# Reading a tryptophan-centered patch: a nanobody against an excisionase-family protein

A tryptophan is the most distinctive residue on the patch explored here: a broad, flat, mostly nonpolar surface with one polar edge. It belongs to a DNA binding domain-containing protein of the excisionase family from Lachnospiraceae, and the binder is a nanobody. Every structure and outcome below was computed, and none was measured at the bench.

Target sequence: MEQIKDFEPDEIPIWNKFMLTKQKASAYSHIGLNKLEELLRNPTCTFVLYVGKKKLIKRTEFEKYILDNVEI

Starting nanobody: QVQLVESGGGSVQAGGSLRLSCAASGVTISDYVMGWFRQAPGKQREFVAAIIGPNDETYYADSVKGRFTITRDNAKNTMYLQMDSLKPEDTAVYYCNAQGVDDDDGDENYWGQGTQVTVSS

Predicted structure:
């Protein structure tokens, strides 16, 4: 029987191809967590996605934001 | 006591259709990234589809785009995969997945036991 991991620090679920957590987005972009949270709460934010009470970051939209708004 | 129970698998000829269901208990599926994965014997598990967020945004692997449709019914706590235009290459065990969405819950990763889909040429 092939064993399937229930926990993986690296991105086994491929949906991480499409989405980032705040921690991963902060590490990826070098934007501090406090600044990132400020960006996510902005009503004009293009890259936030709410799942229940929690927030995810749309990878493609976040990358566009970084390219357009360098030097955060 | 999280349970994800897949059903609807079976055998079908190429060009046919199947509809998979994933009934969840112990989690509220609207709080998770819900997805379908599949694994053929001797191959790595691969992503098929995901459904996310209050507007049910959907994402598909290129190999199934246009043929498969992921939906969910949050009131029934159940996710579905409609599989049309099936090919022998779609033969696999299909797994329902629920993945936590923030850093405190990001290690939550629940899998069903899988349901076999077999597509004959």
């Amino acid at each position: 029987m092939e064993q399937i991991k229930d926990f993986e620090p690296d991105e086994i679920p491929i949906w991480n191809k499409f989405m980032l957590t705040k921690q991963k987005a902060s590490a990826y972009s070098h934007i501090g967590l406090n600044k990132l949270e400020e960006l996510l709460r902005n009503p004009t934010c293009t890259f936030v996605l709410y799942v229940g009470k929690k927030k995810l970051i749309k990878r493609t939209e976040f990358e566009k934001y970084i390219l357009d708004n360098v030097e955060i | 006591q999280v349970q994800l129970v897949e059903s609807g698998g079976g055998s079908v000829q190429a060009g046919g259709s199947l509809r998979l269901s994933c009934a969840a208990s112990g989690v509220t599926i609207s709080d998770y990234v819900m997805g379908w994965f599949r694994q053929a014997p001797g191959k790595q598990r691969e992503f098929v589809a995901a459904i996310i967020g209050p507007n049910d945004e959907t994402y598909y692997a290129d190999s199934v785009k246009g043929r498969f449709t992921i939906t969910r019914d949050n009131a029934k706590n159940t996710m579905y995969l409609q599989m049309d235009s099936l090919k022998p290459e779609d033969t696999a065990v299909y797994y329902c997945n629920a993945q936590g969405v923030d850093d405190d819950d990001g290690d939550e990763n629940y899998w069903g036991q899988g349901t076999q889909v077999t597509v004959s040429s």

Numbering runs sequentially along each chain, so it differs from standard antibody schemes. The tryptophan is Trp15. Near it the target offers nonpolar Ile12, Ile14, Phe18, Met19, Val51 and Leu56, and the positively charged Lys22, Lys54 and Lys58. The nanobody can meet them with three variable loops, CDR1 to CDR3, and its framework. The starting design had no reliable predicted placement on the target, so its contacts could not be read. It served as the first parent, the design each variant was compared with.

## 1. E57Q + Y59G + G100S + D102Y

Two mutations fell in CDR2 and two in CDR3. Glu57 and Asp102 lost their negative charges, Tyr59 lost its whole ring, and Gly100 gained a small hydroxyl. None of the old residues had a contact that could be trusted.

The variant was a poorer predicted binder, and the parent stayed. It had no dependable placement either, so contacts cannot explain the result. Lost charge and lost aromatic surface are both possible reasons.

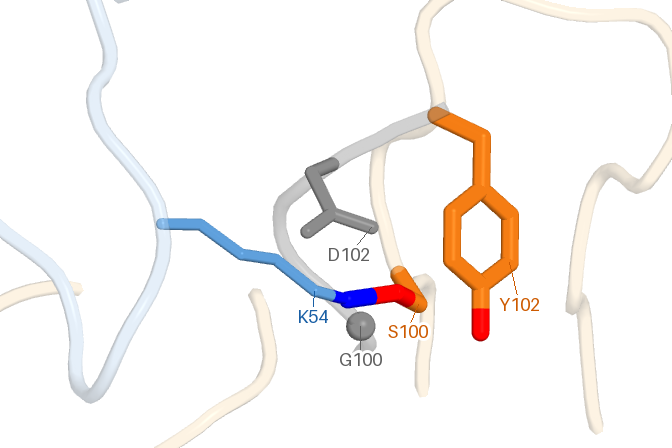
Close-up of D102Y and G100S with the target's Lys54; old side chains are gray, new ones orange and target residues blue. These views use one predicted model apiece and draw its polar contacts as dashes; some don't hold up in repeat predictions, and the text doesn't count them.

## 2. Y32P + E57R + D102E + N109W

Tyr32 in CDR1 became a rigid proline, Glu57 in CDR2 reversed its charge, Asp102 in CDR3 grew longer but stayed acidic, and Asn109, late in CDR3, became a bulky tryptophan. The parent's contacts were still unreadable.

Predicted binding was weaker, and the parent was kept. No trustworthy pose emerged. An arginine at 57 might be repelled by the target's lysines, but the four changes cannot be separated.

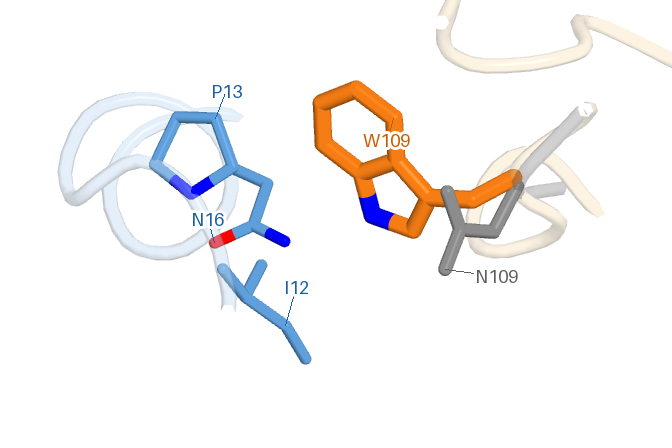
Close-up of N109W with the target's Ile12, Pro13 and Asn16, the old binder laid onto the new pose.

## 3. V33H + G100Y + D105Q + D107Y

Val33 in CDR1 became a histidine. In CDR3, Gly100 and Asp107 became tyrosines and Asp105 became neutral glutamine. Again, the old residues had no contacts to report.

Computed binding was essentially unchanged, so the parent remained. With no reliable pose, it is unclear whether the added rings did nothing or whether gains and losses cancelled.

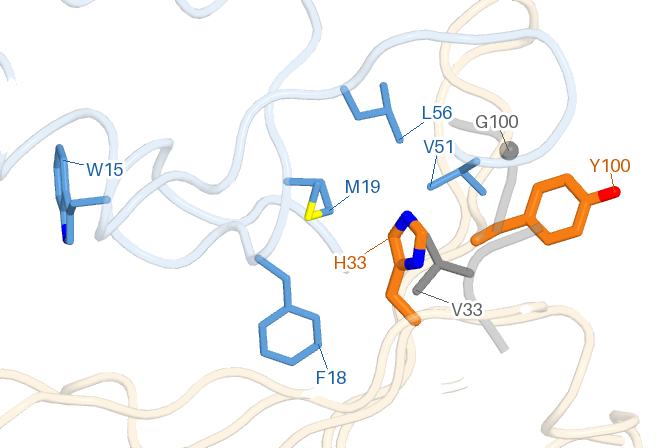
Close-up of V33H and G100Y with the target's Trp15, Phe18, Met19, Val51 and Leu56.

## 4. P54F + E57T + Y59T + D103R

Three mutations reshaped CDR2: Pro54 became a large aromatic, while Glu57 and Tyr59 both became threonine. In CDR3, Asp103 switched from negative to positive. What the old side chains touched was unknown.

This variant scored below the parent, which was retained. The interface was still unresolved. Trading acids for neutral or basic groups may suit a lysine-bearing patch poorly, though that is only one candidate reason.

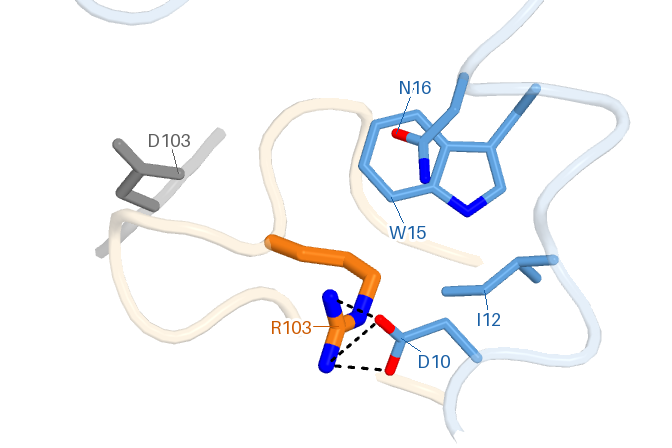
Close-up of D103R with the target's Asp10, Ile12, Trp15 and Asn16, the old binder laid onto the new pose.

## 5. S30F + V33M

Both mutations were in CDR1. Ser30, small and polar, became phenylalanine, and Val33 became the longer, more flexible methionine. Neither old residue had an established partner.

The score stayed level, and the parent was not replaced. Extra nonpolar surface brought no predicted benefit here, and the unresolved pose gives no reason why.

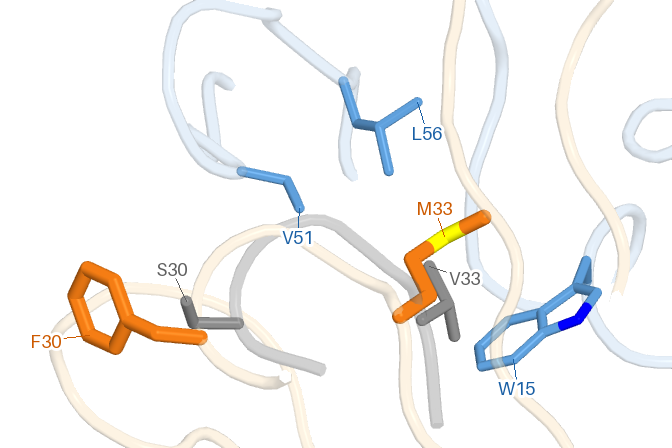
Close-up of V33M and S30F with the target's Trp15, Val51 and Leu56.

## 6. E57K + D105N + E108R + N109V

Glu57 in CDR2 became lysine. In CDR3, Asp105 became neutral, Glu108 became arginine and Asn109 became valine. The parent still offered no readable contacts.

The variant was inferior by the score, and the starting design carried on. The nanobody had shed three negative charges and gained two positive ones, a plausible handicap near lysines, but no contact confirms it.

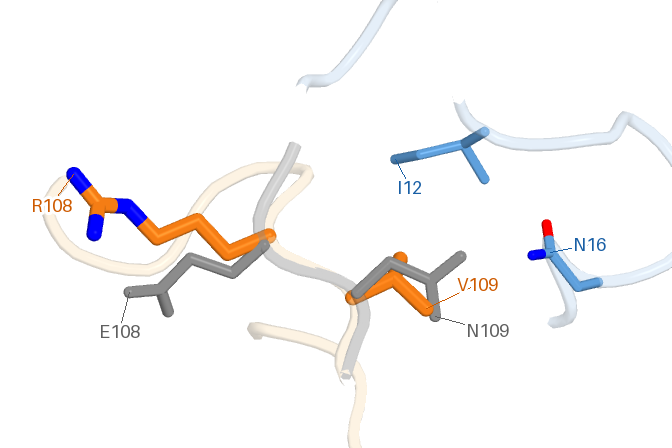
Close-up of N109V and E108R with the target's Ile12 and Asn16, the old binder laid onto the new pose.

## 7. D31N + I52T

Asp31 in CDR1 became its neutral counterpart, asparagine, and Ile52 in CDR2 became the smaller, more polar threonine. Neither old residue had a known contact.

Computed binding went up, and this variant became the new parent. A readable interface now appeared: Asn31 brushed the target's Val51 and Gly52, while Thr52 lay against Met19 and Val51. Losing a charge beside nonpolar Val51 may have helped, but the two mutations were not tested apart.

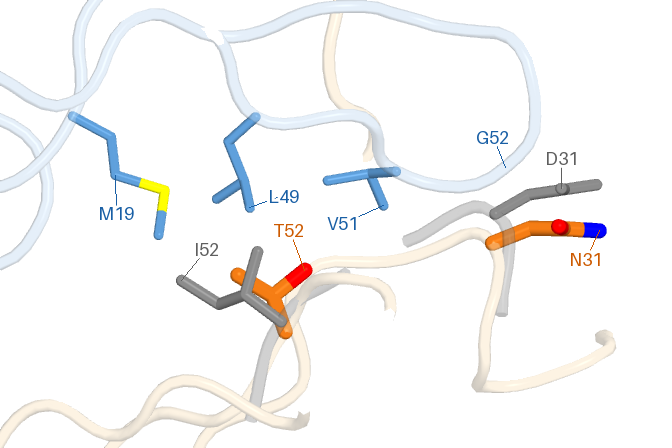
Close-up of I52T and D31N with the target's Met19, Leu49, Val51 and Gly52.

## 8. S30L + V33I

In the new parent, CDR1's Ser30 lightly met the target's Val51 and Gly52, and Val33 nestled against Trp15 and Met19. The variant made both side chains larger and nonpolar.

It was a far poorer predicted binder, so the parent held its place. The readable pose vanished, leaving no new contacts to examine. Leucine's bulk in place of small Ser30 may have been hard to fit, though this pair alone cannot settle it.

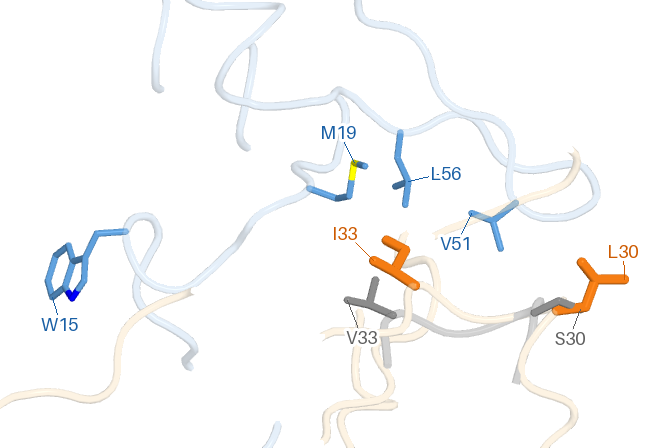
Close-up of V33I and S30L with the target's Trp15, Met19, Val51 and Leu56.

## 9. V33I + P54D + Q99T + D102E

Val33 touched the target's Trp15 and Met19. Pro54 in CDR2 skimmed Leu49 and Tyr50. In CDR3, Gln99 rested on Trp15, and Asp102 formed a salt bridge with Lys54.

Predicted binding was far stronger, and all four mutations were carried forward. Ile33 kept its partners and added Leu56. Asp54 formed a backbone-to-backbone hydrogen bond with Tyr50, and its side chain bonded to the backbone of Gly52. Thr99 stayed on Trp15 and gained a hydrogen bond to it. Glu102 still lay along Lys54, but without the salt bridge.

Framework residues Phe37 and Phe47 also gained contact with Trp15, while Glu57 lost a salt bridge with Lys58. The new polar contacts may explain part of the gain, but credit cannot be divided.

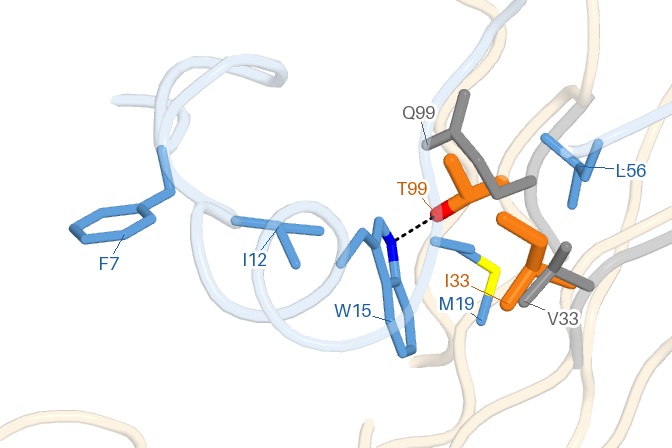
Close-up of V33I and Q99T with the target's Phe7, Ile12, Trp15, Met19 and Leu56.

## 10. A50W + D54M + Y59M + E102Q

In CDR2, Ala50 sat against the target's Trp15, Asp54 held its hydrogen bonds to Tyr50 and Gly52, and Tyr59 covered Phe18 and Met19. Glu102 in CDR3 lay along Lys54.

Computed binding fell sharply, and the parent was kept. No dependable pose survived. A tryptophan replacing tiny Ala50 could plausibly crowd the close contact with Trp15, but any of the other three changes might also have contributed.

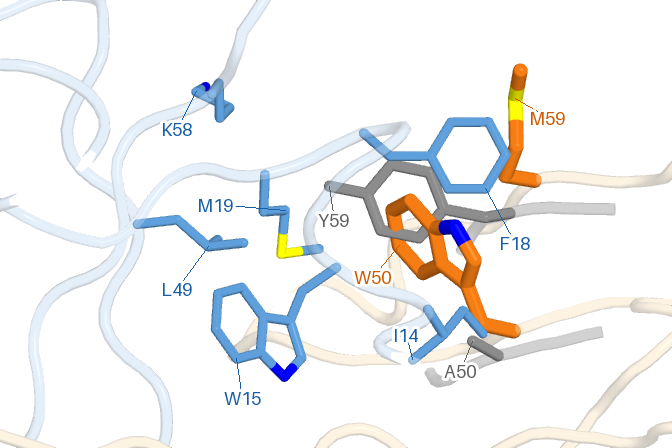
Close-up of Y59M and A50W with the target's Ile14, Trp15, Phe18, Met19, Leu49 and Lys58.

## 11. D54W + E57H + T99I + N109S

Asp54 again supplied bonds to the target's Tyr50 and Gly52, and Glu57 lay on Leu49. In CDR3, Thr99 touched and hydrogen-bonded Trp15, while Asn109 met Ile12.

The variant scored far below the parent, which stayed in place. Its position on the target could not be resolved. Tryptophan at 54 and isoleucine at 99 both lack the polar side-chain groups of the residues they replaced, which may have cost hydrogen bonds.

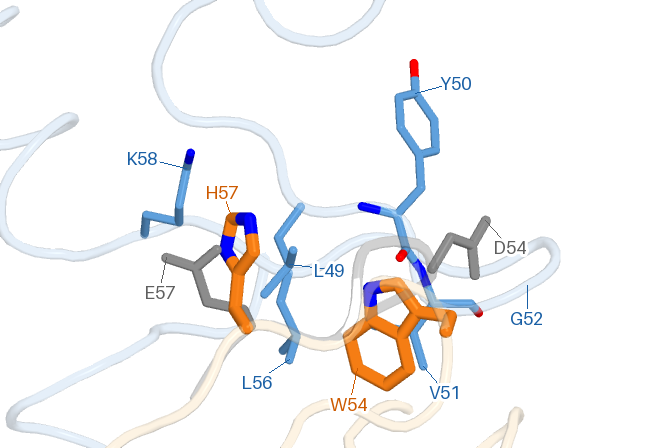
Close-up of D54W and E57H with the target's Leu49, Tyr50, Val51, Gly52, Leu56 and Lys58, the variant laid onto the earlier design's pose.

## 12. I33S + A50E + T99I + V101N

Ile33, Ala50 and Thr99 all touched the target's Trp15. Val101 in CDR3 lay among Val51, Lys54 and Leu56. Three of the mutations brought in polar or charged side chains, while T99I did the reverse.

By the score this variant was greatly inferior, and the parent continued. The predicted placement was lost again. Putting a charged glutamate and a polar serine near Trp15's nonpolar surface is a likely burden, although the effects remain entangled.

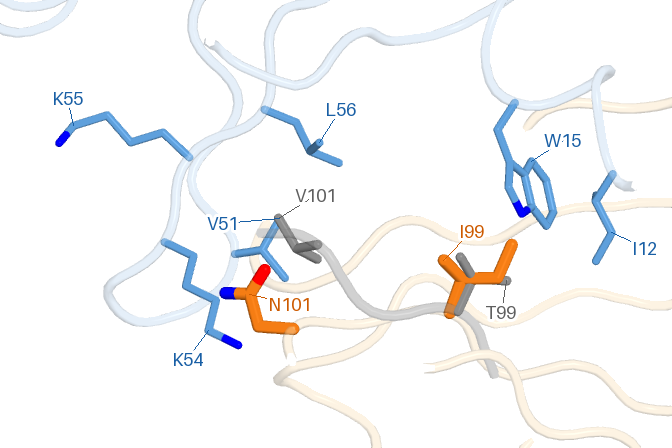
Close-up of V101N and T99I with the target's Ile12, Trp15, Val51, Lys54, Lys55 and Leu56, the variant laid onto the earlier design's pose.

## 13. Y32F + N55V + V101L + E102D

Tyr32 in CDR1 only grazed the target's Val51, and Asn55 in CDR2 only grazed Leu49. Val101 met Val51, Lys54 and Leu56, and Glu102 lay along Lys54 without a salt bridge.

This was a better predicted binder and became the parent. Phe32 kept the light touch on Val51, while Val55 had no steady contact. Leu101 now reached Trp15, Met19 and Leu56, and Asp102 formed a salt bridge with Lys54.

There were losses too: Ile33 left Leu56, Thr52 left Met19, and Asp54's side chain let go of Gly52. Leucine's larger nonpolar surface may have helped, but no single mutation can claim the gain.

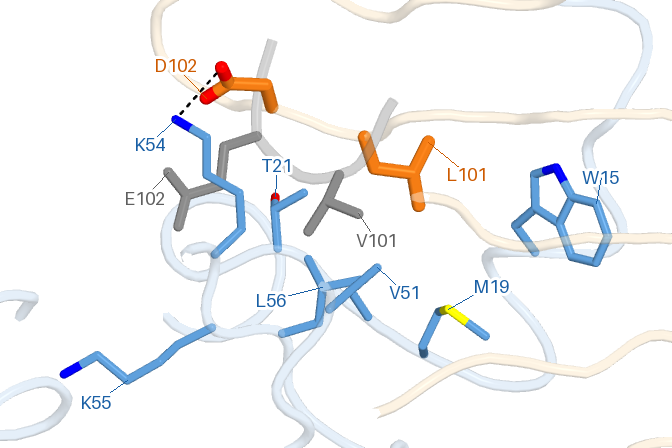
Close-up of V101L and E102D with the target's Trp15, Met19, Thr21, Val51, Lys54, Lys55 and Leu56.

## 14. T52L + D54P + T99E + D107G

Thr52 now rested on the target's Leu49, and Asp54 kept its backbone hydrogen bond with Tyr50. Thr99 still touched and hydrogen-bonded Trp15. Asp107 had no steady partner.

Predicted binding was far weaker, and the parent was retained. No trustworthy contacts remained. A charged glutamate facing Trp15 is a reasonable suspect, alongside the changes at 52 and 54.

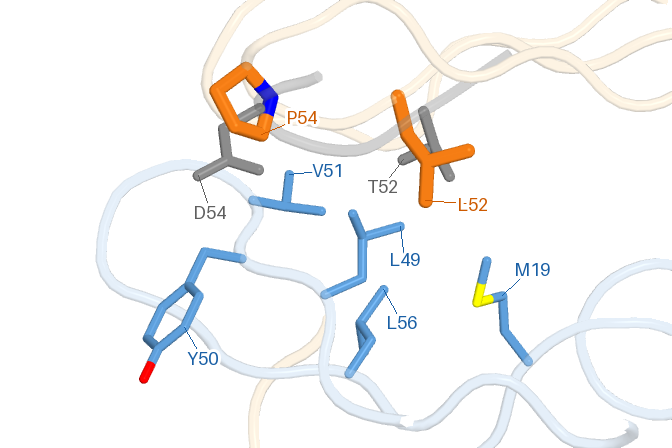
Close-up of T52L and D54P with the target's Met19, Leu49, Tyr50, Val51 and Leu56.

## 15. G35K + D54A + Y59I + L101V

Gly35 in CDR1 just reached the target's Trp15. Asp54 bonded to Tyr50 through its backbone, Tyr59 covered Phe18 and Met19, and Leu101 met Trp15, Met19 and Leu56.

The score dropped heavily, so the parent stood. The pose was no longer reliable. Valine at 101 had worked in an earlier parent, so a long, charged lysine replacing Gly35 near Trp15 seems a likelier source of trouble.

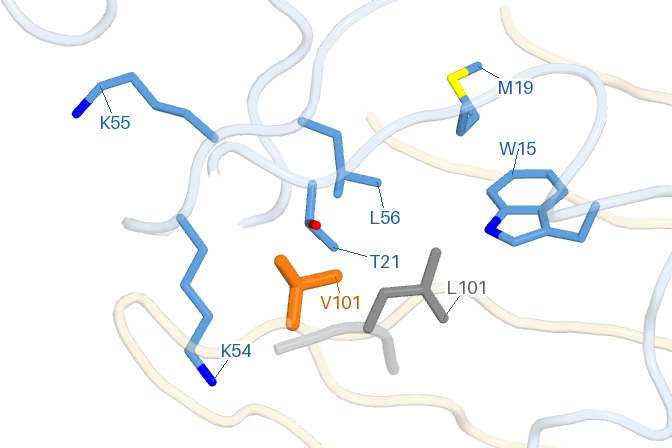
Close-up of L101V with the target's Trp15, Met19, Thr21, Lys54, Lys55 and Leu56.

## 16. I33R + G53L + D102N + Y110V

Ile33 lay on the target's Trp15 and Met19. Gly53 in CDR2 lightly touched Leu49, Tyr50 and Val51, and Asp102 held its salt bridge with Lys54. Tyr110 in CDR3 had no steady contact.

This was a much poorer predicted binder and was set aside. No dependable interface was left. Arginine put a charge where a nonpolar side chain had met Trp15, and asparagine could not keep the salt bridge; either may have hurt.

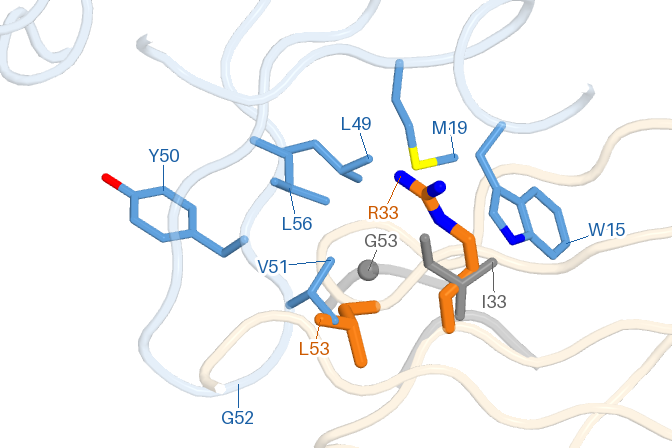
Close-up of I33R and G53L with the target's Trp15, Met19, Leu49, Tyr50, Val51, Gly52 and Leu56, the variant laid onto the earlier design's pose.

## 17. S30L + D102E

Ser30 now formed a backbone-to-backbone hydrogen bond with the target's Gly52, while Asp102 kept its salt bridge with Lys54.

Computed binding went down by a large margin, and the parent was not replaced. This time the interface could be read, and it had shifted. Leu30 had no steady contact, and Glu102 made only slight contact with Lys54. Leu101 lost Met19, and Asp103 lost a hydrogen bond to Thr21. Because glutamate at 102 had featured in a strong earlier parent, leucine at 30 is the likelier culprit, though not a proven one.

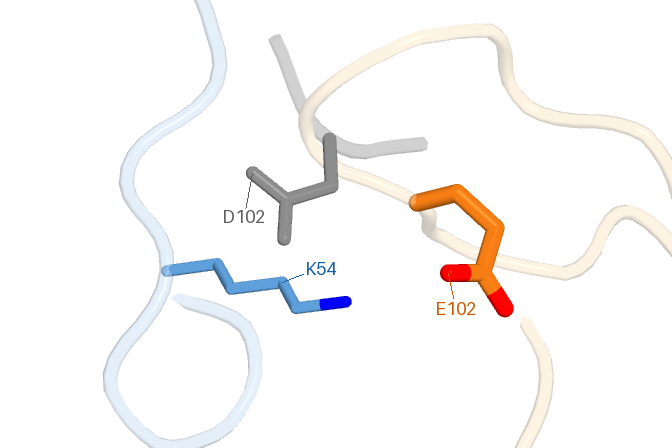
Close-up of D102E with the target's Lys54.

## The best design

The variant from trial 13 remained the best overall. It scored far above the starting design, with a predicted interface of moderate confidence.

Final nanobody: QVQLVESGGGSVQAGGSLRLSCAASGVTISNFIMGWFRQAPGKQREFVAAITGDVDETYYADSVKGRFTITRDNAKNTMYLQMDSLKPEDTAVYYCNATGLDDDDGDENYWGQGTQVTVSS

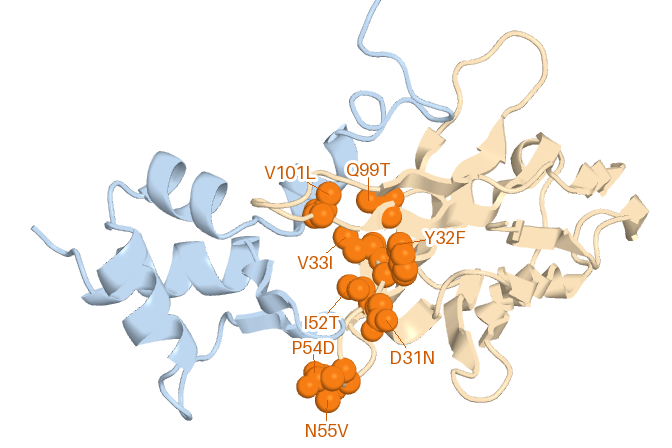
The whole final complex, with the target pale blue, the binder pale orange and the side chains that differ from the start shown as orange spheres.

## What this target wants from a binder

The predictions favor a mostly nonpolar center around the target's Trp15, ringed by a few well-placed polar contacts. Mutations always came in groups, so these lessons are tendencies, not isolated effects.

At the center, the binder's position 33 favors a compact nonpolar side chain such as isoleucine; serine and arginine appeared only in variants that fell far behind. Position 50 favors small alanine, and 101 favors leucine, with valine workable. Framework Phe37 and Phe47 add aromatic surface. Tyr59 covers Phe18 and Met19, and every variant that replaced it scored lower.

At the polar edge, position 102 favors an acid facing Lys54. Aspartate formed the salt bridge in the best design, while glutamate was acceptable in one parent. Asp103 bonds with Thr21 and with the backbones of Lys22 and Gln23. Threonine at 99 both touches and hydrogen-bonds Trp15, and isoleucine or glutamate there appeared only in much weaker variants. Asp54 pairs with the backbone of Tyr50, and no replacement tried after it arrived held up.

Position 30 favors small serine beside Gly52: leucine was present in two steep declines, although phenylalanine made no difference in the unresolved starting design. Glu57, near Leu49 and Lys58, is also best left alone on present evidence.

What the predictions advise against is placing full charges against Trp15, putting bulk where alanine or glycine sits close to the target, and removing the acids that face its lysines.